The starting design is a 79-residue minibinder whose two helices lie against a mostly helical surface of its target, the small ribosomal subunit protein bS20 from Parachlamydiales. All structures and binding outcomes described here are computed, and none has been measured experimentally.

Target sequence: MAKDKAGDKKAPVRRPQAQKRDIQNKKRRLINKSFLSSLRTTLKQFAAAVEKGDKEAITASLKESYSMLDKGAKRGILKLNAASRKKSRLTAQASAKLA

Starting design: DEENKELKKMLIELYLKIETIQDNIEDAYDEYEKEVKEKKDGDEDEKEELKEWKKFLKKIKKDFKKIMKKIIKLIKLLD

Structure prediction before any mutation:
Amino acid sequence: MAKDKAGDKKAPVRRPQAQKRDIQNKKRRLINKSFLSSLRTTLKQFAAAVEKGDKEAITASLKESYSMLDKGAKRGILKLNAASRKKSRLTAQASAKLA
Amino acid sequence: DEENKELKKMLIELYLKIETIQDNIEDAYDEYEKEVKEKKDGDEDEKEELKEWKKFLKKIKKDFKKIMKKIIKLIKLLD
């Protein structure tokens, strides 16, 4: 042991494994926040295009939304690839609303 | 209409993906809240970060809900 961890009045030193998880969790939250902010912007552009009745802008923003969602799913953002326990229920509800 | 059918299909899939995101946002918030409670440090920065995160997610959910309503209206216009 090269050095004893001295008493800091702040929080006790966490074990290296827990500290590593905290860093990774914070990074994941920042990535998720950045993704959600970007997606919100693209979806607001879609909404504006719908208000104007601009078919080309609607299609372009829709394609961009798909591209962002596909990239997010590949990167594991917000677990978009993983099946959730609620997914089958949500699919049934959406189908009923749209049918 | 082959173009309208394809657009309708894309809109349905987008709607479902946004709904999934809203559910996953709730799970992500619950996960973060648990992490803050487990730390027992009483760090004011972490409590403030949780407030900011909750406020951000509430804004996202509200905006996404508005978008989902517009998607439904557009789908109905296509058939």
């Amino acid at each position: 042991m090269a050095k004893d961890k001295a008493g800091d009045k702040k929080a006790p030193v966490r074990r290296p494994q827990a500290q590593k998880r905290d860093i990774q969790n914070k990074k994941r939250r920042l990535i998720n926040k950045s993704f959600l902010s970007s997606l919100r912007t693209t979806l607001k552009q879609f909404a504006a295009a719908v208000e104007k009745g601009d078919k080309e802008a609607i299609t372009a923003s829709l394609k961009e939304s798909y591209s962002m969602l596909d990239k997010g799913a590949k990167r594991g953002i917000l677990k978009l690839n993983a099946a959730s326990r609620k997914k089958s229920r949500l699919t049934a509800q959406a189908s009923a609303k749209l049918a | 209409d082959e173009e309208n059918k394809e657009l309708k299909k894309m809109l349905i899939e987008l709607y479902l993906k946004i709904e999934t995101i809203q559910d996953n946002i709730e799970d992500a918030y619950d996960e973060y809240e648990k992490e803050v409670k487990e730390k027992k440090d009483g760090d004011e920065d972490e409590k403030e970060e949780l407030k900011e995160w909750k406020k951000f997610l509430k804004k996202i959910k509200k905006d996404f809900k508005k978008i989902m309503k517009k998607i439904i209206k557009l789908i109905k216009l296509l058939d």

The binder's L11, L14, I18, F64, I67 and I71 cover a nonpolar patch formed by target L39, L43, F46 and L62, while binder I21 meets target L69 and L80. Salt bridges flank this region, including those from binder E35 to target R29 and from binder D63 to target R40 and K44. All mutations are in the binder, and each mutant is made from, and compared with, the best design so far.

Owing to L7V, Y15D, D27Y and E49Q, the complex is predicted to weaken greatly. Of the original residues, Y15 is the most engaged, resting against target A94 and hydrogen bonding to target K97. A short, charged aspartate may be a poor substitute, but the mutant cannot be placed reliably on the target, so the cause remains uncertain.

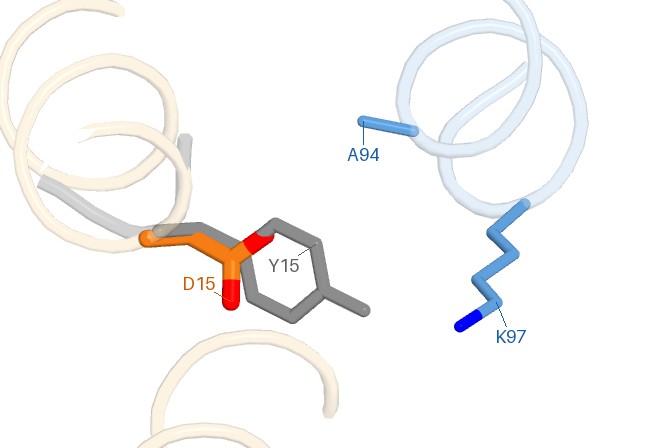
Y15D is shown with the mutant laid onto the earlier pose, the old side chain in gray, the new one in orange and target A94 and K97 in blue. Here and below, any dashes link polar atoms that lie close in one sampled model; the text counts only contacts that most of the models share.

I60E weakens predicted binding. Like isoleucine, the glutamate contacts target L36 and R40, and it adds a salt bridge to that arginine. Elsewhere, binder E35 and D63 lose their bridges to target R29 and K44, respectively. The new charge pair may not repay the cost of putting a carboxylate beside a leucine.

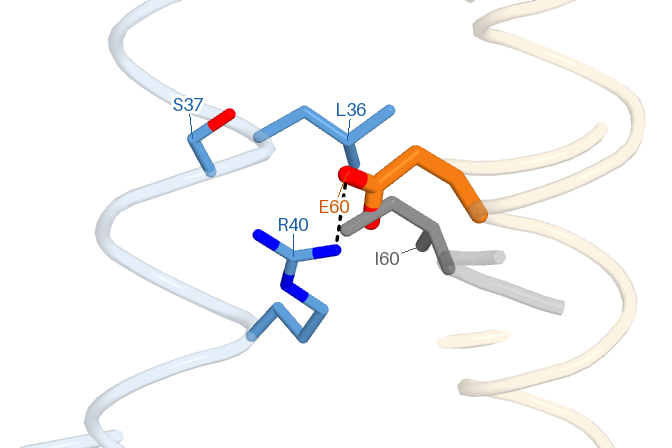
I60E is shown with target L36, S37 and R40.

Once M10F, Y32Q and I60V are introduced, the modelled interaction weakens. Binder F10 stays against target Y66 but loses target L62, the glutamine hydrogen bonds to target R29 where the tyrosine lay against it, and the valine only grazes target L36 and R40. Looser packing is a plausible cause, although no single mutation can be blamed.

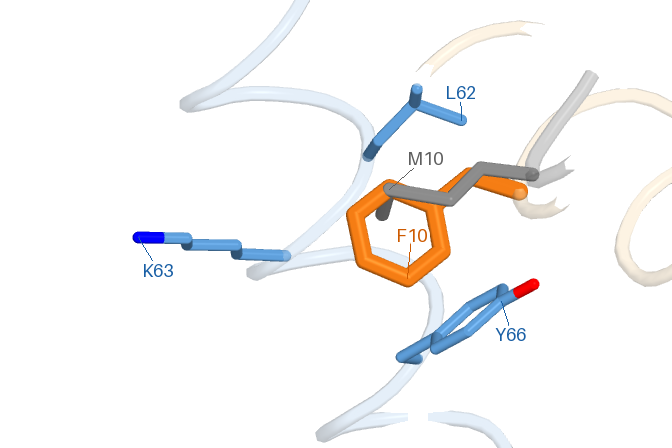
M10F is shown with target L62, K63 and Y66.

I60K probably leaves the binder holding the target about as tightly, according to the prediction. Lysine keeps the contacts with target L36 and R40, despite sharing the arginine's charge. Its longer hydrocarbon stem may stand in for isoleucine better than glutamate's does, suggesting that packing matters more here than charge pairing. The starting design is retained.

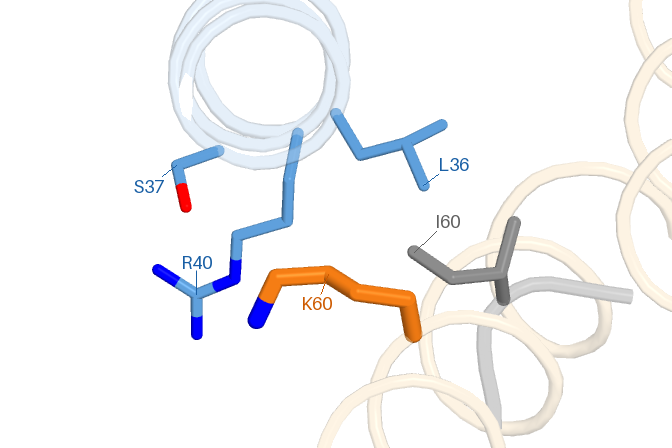
I60K is shown with target L36, S37 and R40.

If L11Y, E13R, Y15I and I75L are made, the best design so far is expected to remain the better binder. Binder position 11 keeps target F46 but loses target L62, and the hydrogen bonds from binder positions 13 and 15 to target Y66 and K97 disappear. Binder L75 also lacks isoleucine's contact with target L98. Any of these losses could contribute.

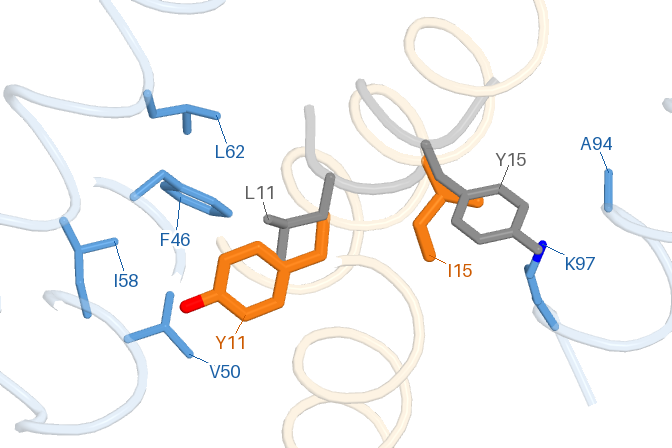
L11Y and Y15I are shown with target F46, L62, A94 and K97.

What I21R does is sharply reduce predicted binding. Isoleucine sits against target L69 and L80, whereas arginine loses the latter and reaches target G72, hydrogen bonding to its backbone. The whole binder shifts, and its I12, Y15 and L16 lose contacts at target A94 and L98. This leucine-lined site appears unable to accommodate a long, charged side chain without rearrangement.

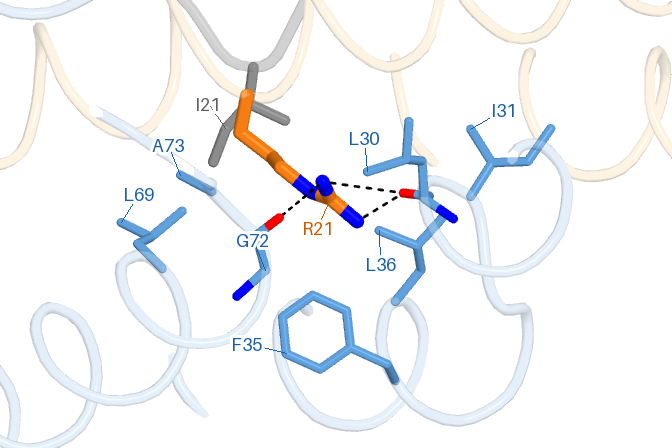
I21R is shown near target F35, L69 and G72, with the old binder laid onto the new pose.

Owing to N4D, K8I, E13R and D79Q, the complex is predicted to strengthen, and all four mutations are carried forward. Binder position 4, previously unengaged, forms a salt bridge with target K55. Binder R13 lies against target Y66 in place of glutamate's hydrogen bond, while binder positions 8 and 79 have no lasting contact before or after. The salt bridge is a plausible source of the gain, but its effect is not isolated.

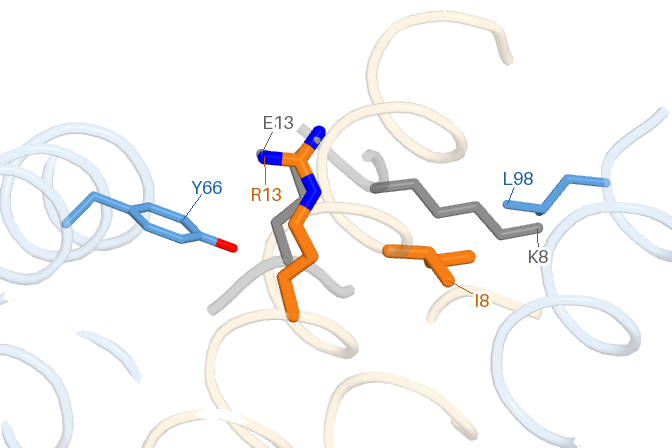
E13R and K8I are shown with target Y66 and L98.

A28M improves predicted binding and is kept. Alanine makes no consistent contact, whereas methionine reaches target N32 and I77. Because the mutation is made alone, the gain belongs to it. The long, flexible, nonpolar side chain probably fills space left open between a target helix and loop.

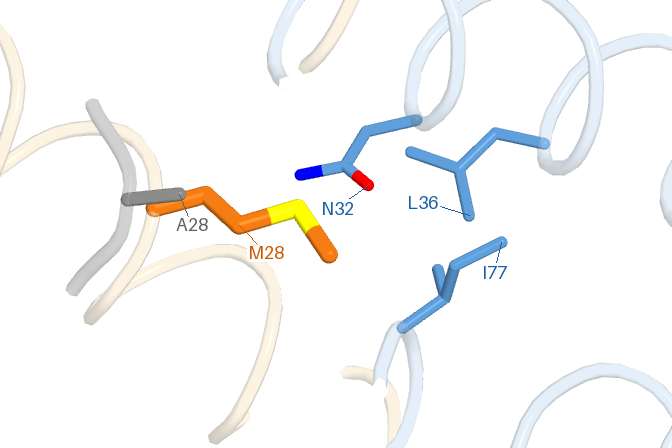
A28M is shown with target N32, L36 and I77.

Once I12T, K17L and I21V are introduced, the modelled interaction strengthens, and this mutant becomes the best design so far. Leucine keeps lysine's contacts with target Y66 and L69 and adds target L80. Valine touches target L78, as isoleucine does by this stage, and threonine gives up target L98. A better match between binder L17 and its nonpolar neighbours may explain the gain, though the other mutations could share in it.

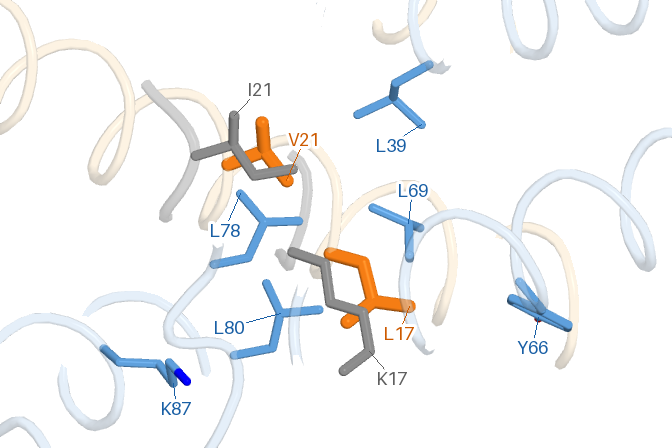
K17L and I21V are shown with target Y66, L69, L78 and L80.

Together, L11W, L14F and F56W probably leave the binder less tightly bound in the computed complex. The larger side chains keep their former partners and extend further: binder W11 to target I58, binder F14 to target S65 and Y66, and binder W56 to target S37. However, binder D4 loses its salt bridge and binder I18 leaves target L43. The added bulk may prop apart surfaces that already fit.

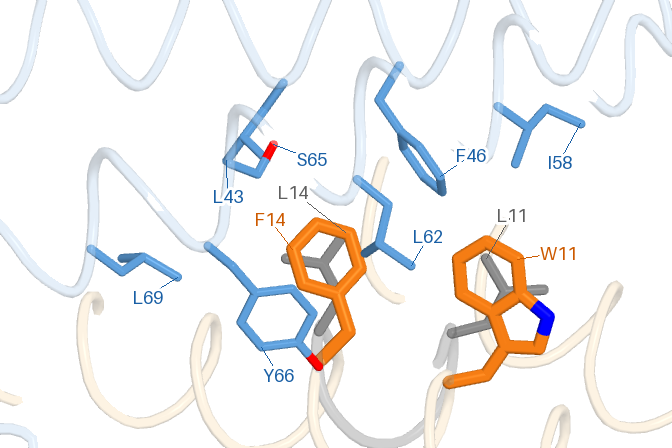
L14F and L11W are shown with target L43, F46, I58, L62, S65 and Y66.

If T20D is made, the mutant is expected to roughly match the best design so far, which stays in place. Threonine contacts target L80 and K87, and aspartate keeps only the leucine. The position seems to tolerate both a negative charge and the loss of that lysine contact.

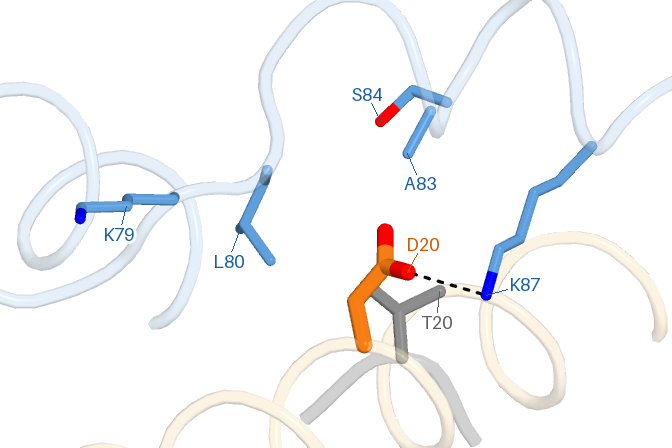
T20D is shown with target K79, L80 and K87.

What I60L does, essentially, is leave predicted binding as it was. In the current design the isoleucine contacts only target R40, and leucine also reaches target L36. The similar size and chemistry of these side chains fit the neutral result, and the mutation is not kept.

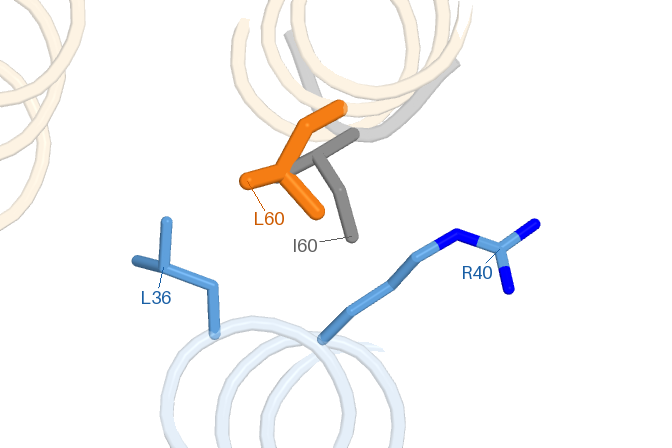
I60L is shown with target L36 and R40.

Owing to L14F, L17I, E35D and I67F, the complex is predicted to weaken. Binder F14 spreads to target S65 and L69, and binder I17 retains leucine's partners. The shorter aspartate still pairs with target R29 but loses target N25. Binder F67 trades target F46 for target K44 and A47, while binder D63 loses its bridge to that lysine. Crowding by aromatic rings is again possible, although L14F is never tested alone.

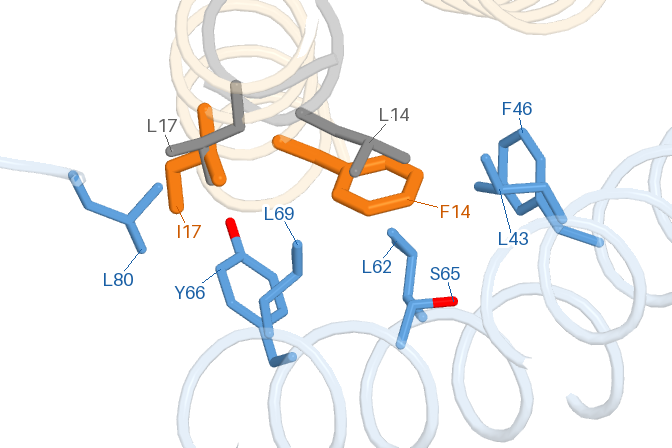
L14F and L17I are shown with target L43, F46, L62, Y66, L69 and L80.

T20D, W53F and K59D together have no clear effect on predicted binding and are not kept. Here binder D20 forms a salt bridge with target K87 and a hydrogen bond to the backbone of target N81. K59D removes a positive charge beside target R40, but binder positions 53 and 59 now only brush target K33 and R40, respectively. Gains and losses may cancel, or each may be minor.

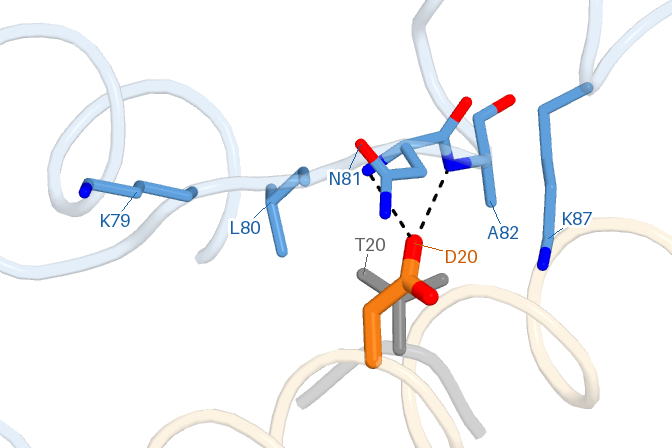
T20D is shown with target L80, N81 and K87.

Once E19R, T20K and N24S are introduced, the modelled interaction persists largely unaltered, and the best design so far stands. Binder position 19 stays unengaged, and the new lysine leaves target K87 but hydrogen bonds to the backbone of target L80. Serine preserves asparagine's contact with target L78 and its hydrogen bond to the backbone of target K79. This target loop appears to accept varied polar partners.

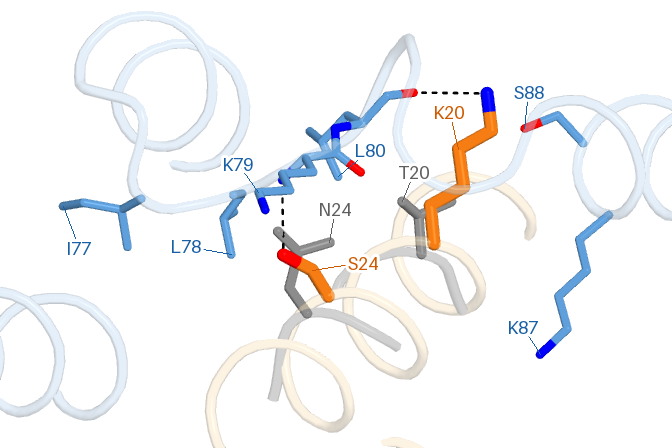
T20K and N24S are shown with target L78, K79, L80 and K87.

M10D probably leaves the binder just as tightly bound in the prediction, and it is not carried forward. Methionine lies against target L62, K63 and Y66, whereas aspartate retains only the backbone hydrogen bond to that tyrosine. New contacts appear elsewhere, including a salt bridge from binder E35 to target R28, but they do not clearly explain why the lost packing costs so little.

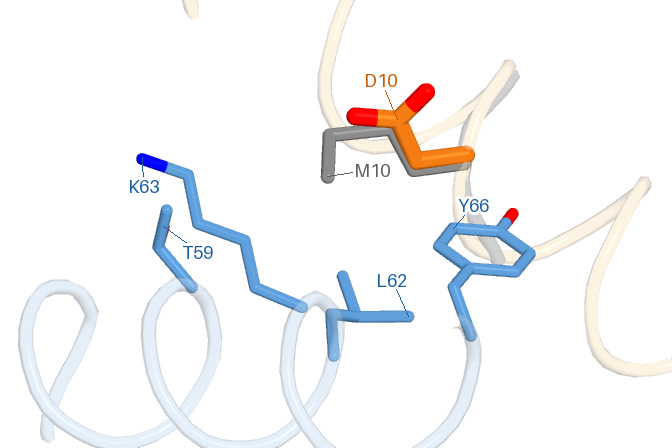
M10D is shown with target T59, L62, K63 and Y66.

If R13H, L17F, V21H and I71E are made, the best design so far is expected to remain by far the better binder. Binder H13 gains a hydrogen bond to target Y66, and binder F17 exchanges target L80 for target K87. Binder H21 extends beyond valine's reach to target F35 and L39, while binder E71 takes isoleucine's place against target F46. Burying polar groups on these nonpolar surfaces is a likely penalty, though the individual effects cannot be separated.

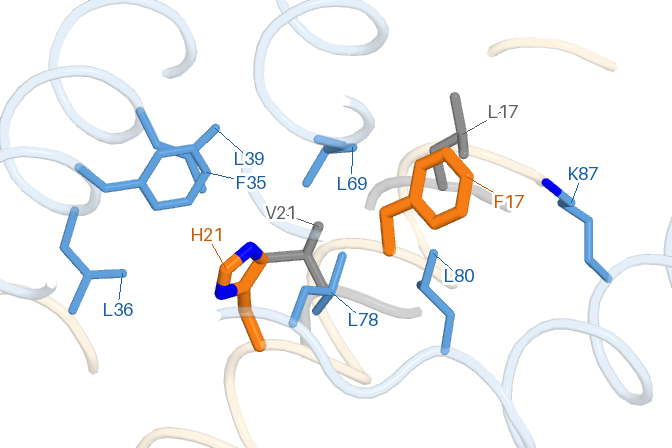
L17F and V21H are shown with target F35, L39, L69, L78, L80 and K87.

The best design overall carries N4D, K8I, I12T, E13R, K17L, I21V, A28M and D79Q. It is predicted to bind far better than the starting design, and its interface is modelled with confidence.

Final design: DEEDKELIKMLTRLYLLIETVQDNIEDMYDEYEKEVKEKKDGDEDEKEELKEWKKFLKKIKKDFKKIMKKIIKLIKLLQ

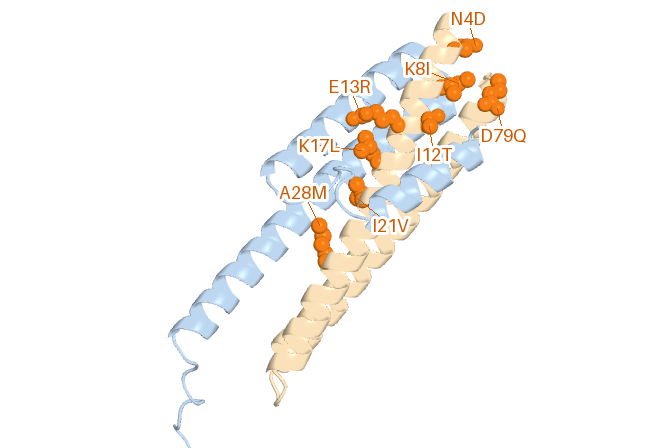
The whole final complex is shown with the target in pale blue, the binder in pale orange and the side chains that differ from the start as orange spheres.

Against this target, the predictions favor a long nonpolar face with charged partners at its edges. Binder L11, L14, I18, F64, I67 and I71 cover the patch around target L43, F46 and L62. Leucine at binder position 17 and a compact aliphatic residue at 21 suit target L69, L78 and L80, and methionine at binder position 28, reaching target N32, provides the only gain traced to a single mutation. At the edges, the favored design uses acidic residues at 4, 35 and 63 to meet target K55, R29 and the R40/K44 pair, and lysines at 39 and 70 to meet target D22 and E51.

Binder position 20 accepts varied polar side chains, position 10 tolerates aspartate, and position 60 accepts isoleucine, leucine or lysine. The predictions disfavor glutamate at 60 and, more strongly, arginine at 21. On the less direct evidence of combined mutations, they also disfavor aromatic residues at binder positions 11, 14 and 67, histidine at 21 and a negative charge at 71. They appear to reward side chains that fit the size and polarity of their site more reliably than those that simply add contacts.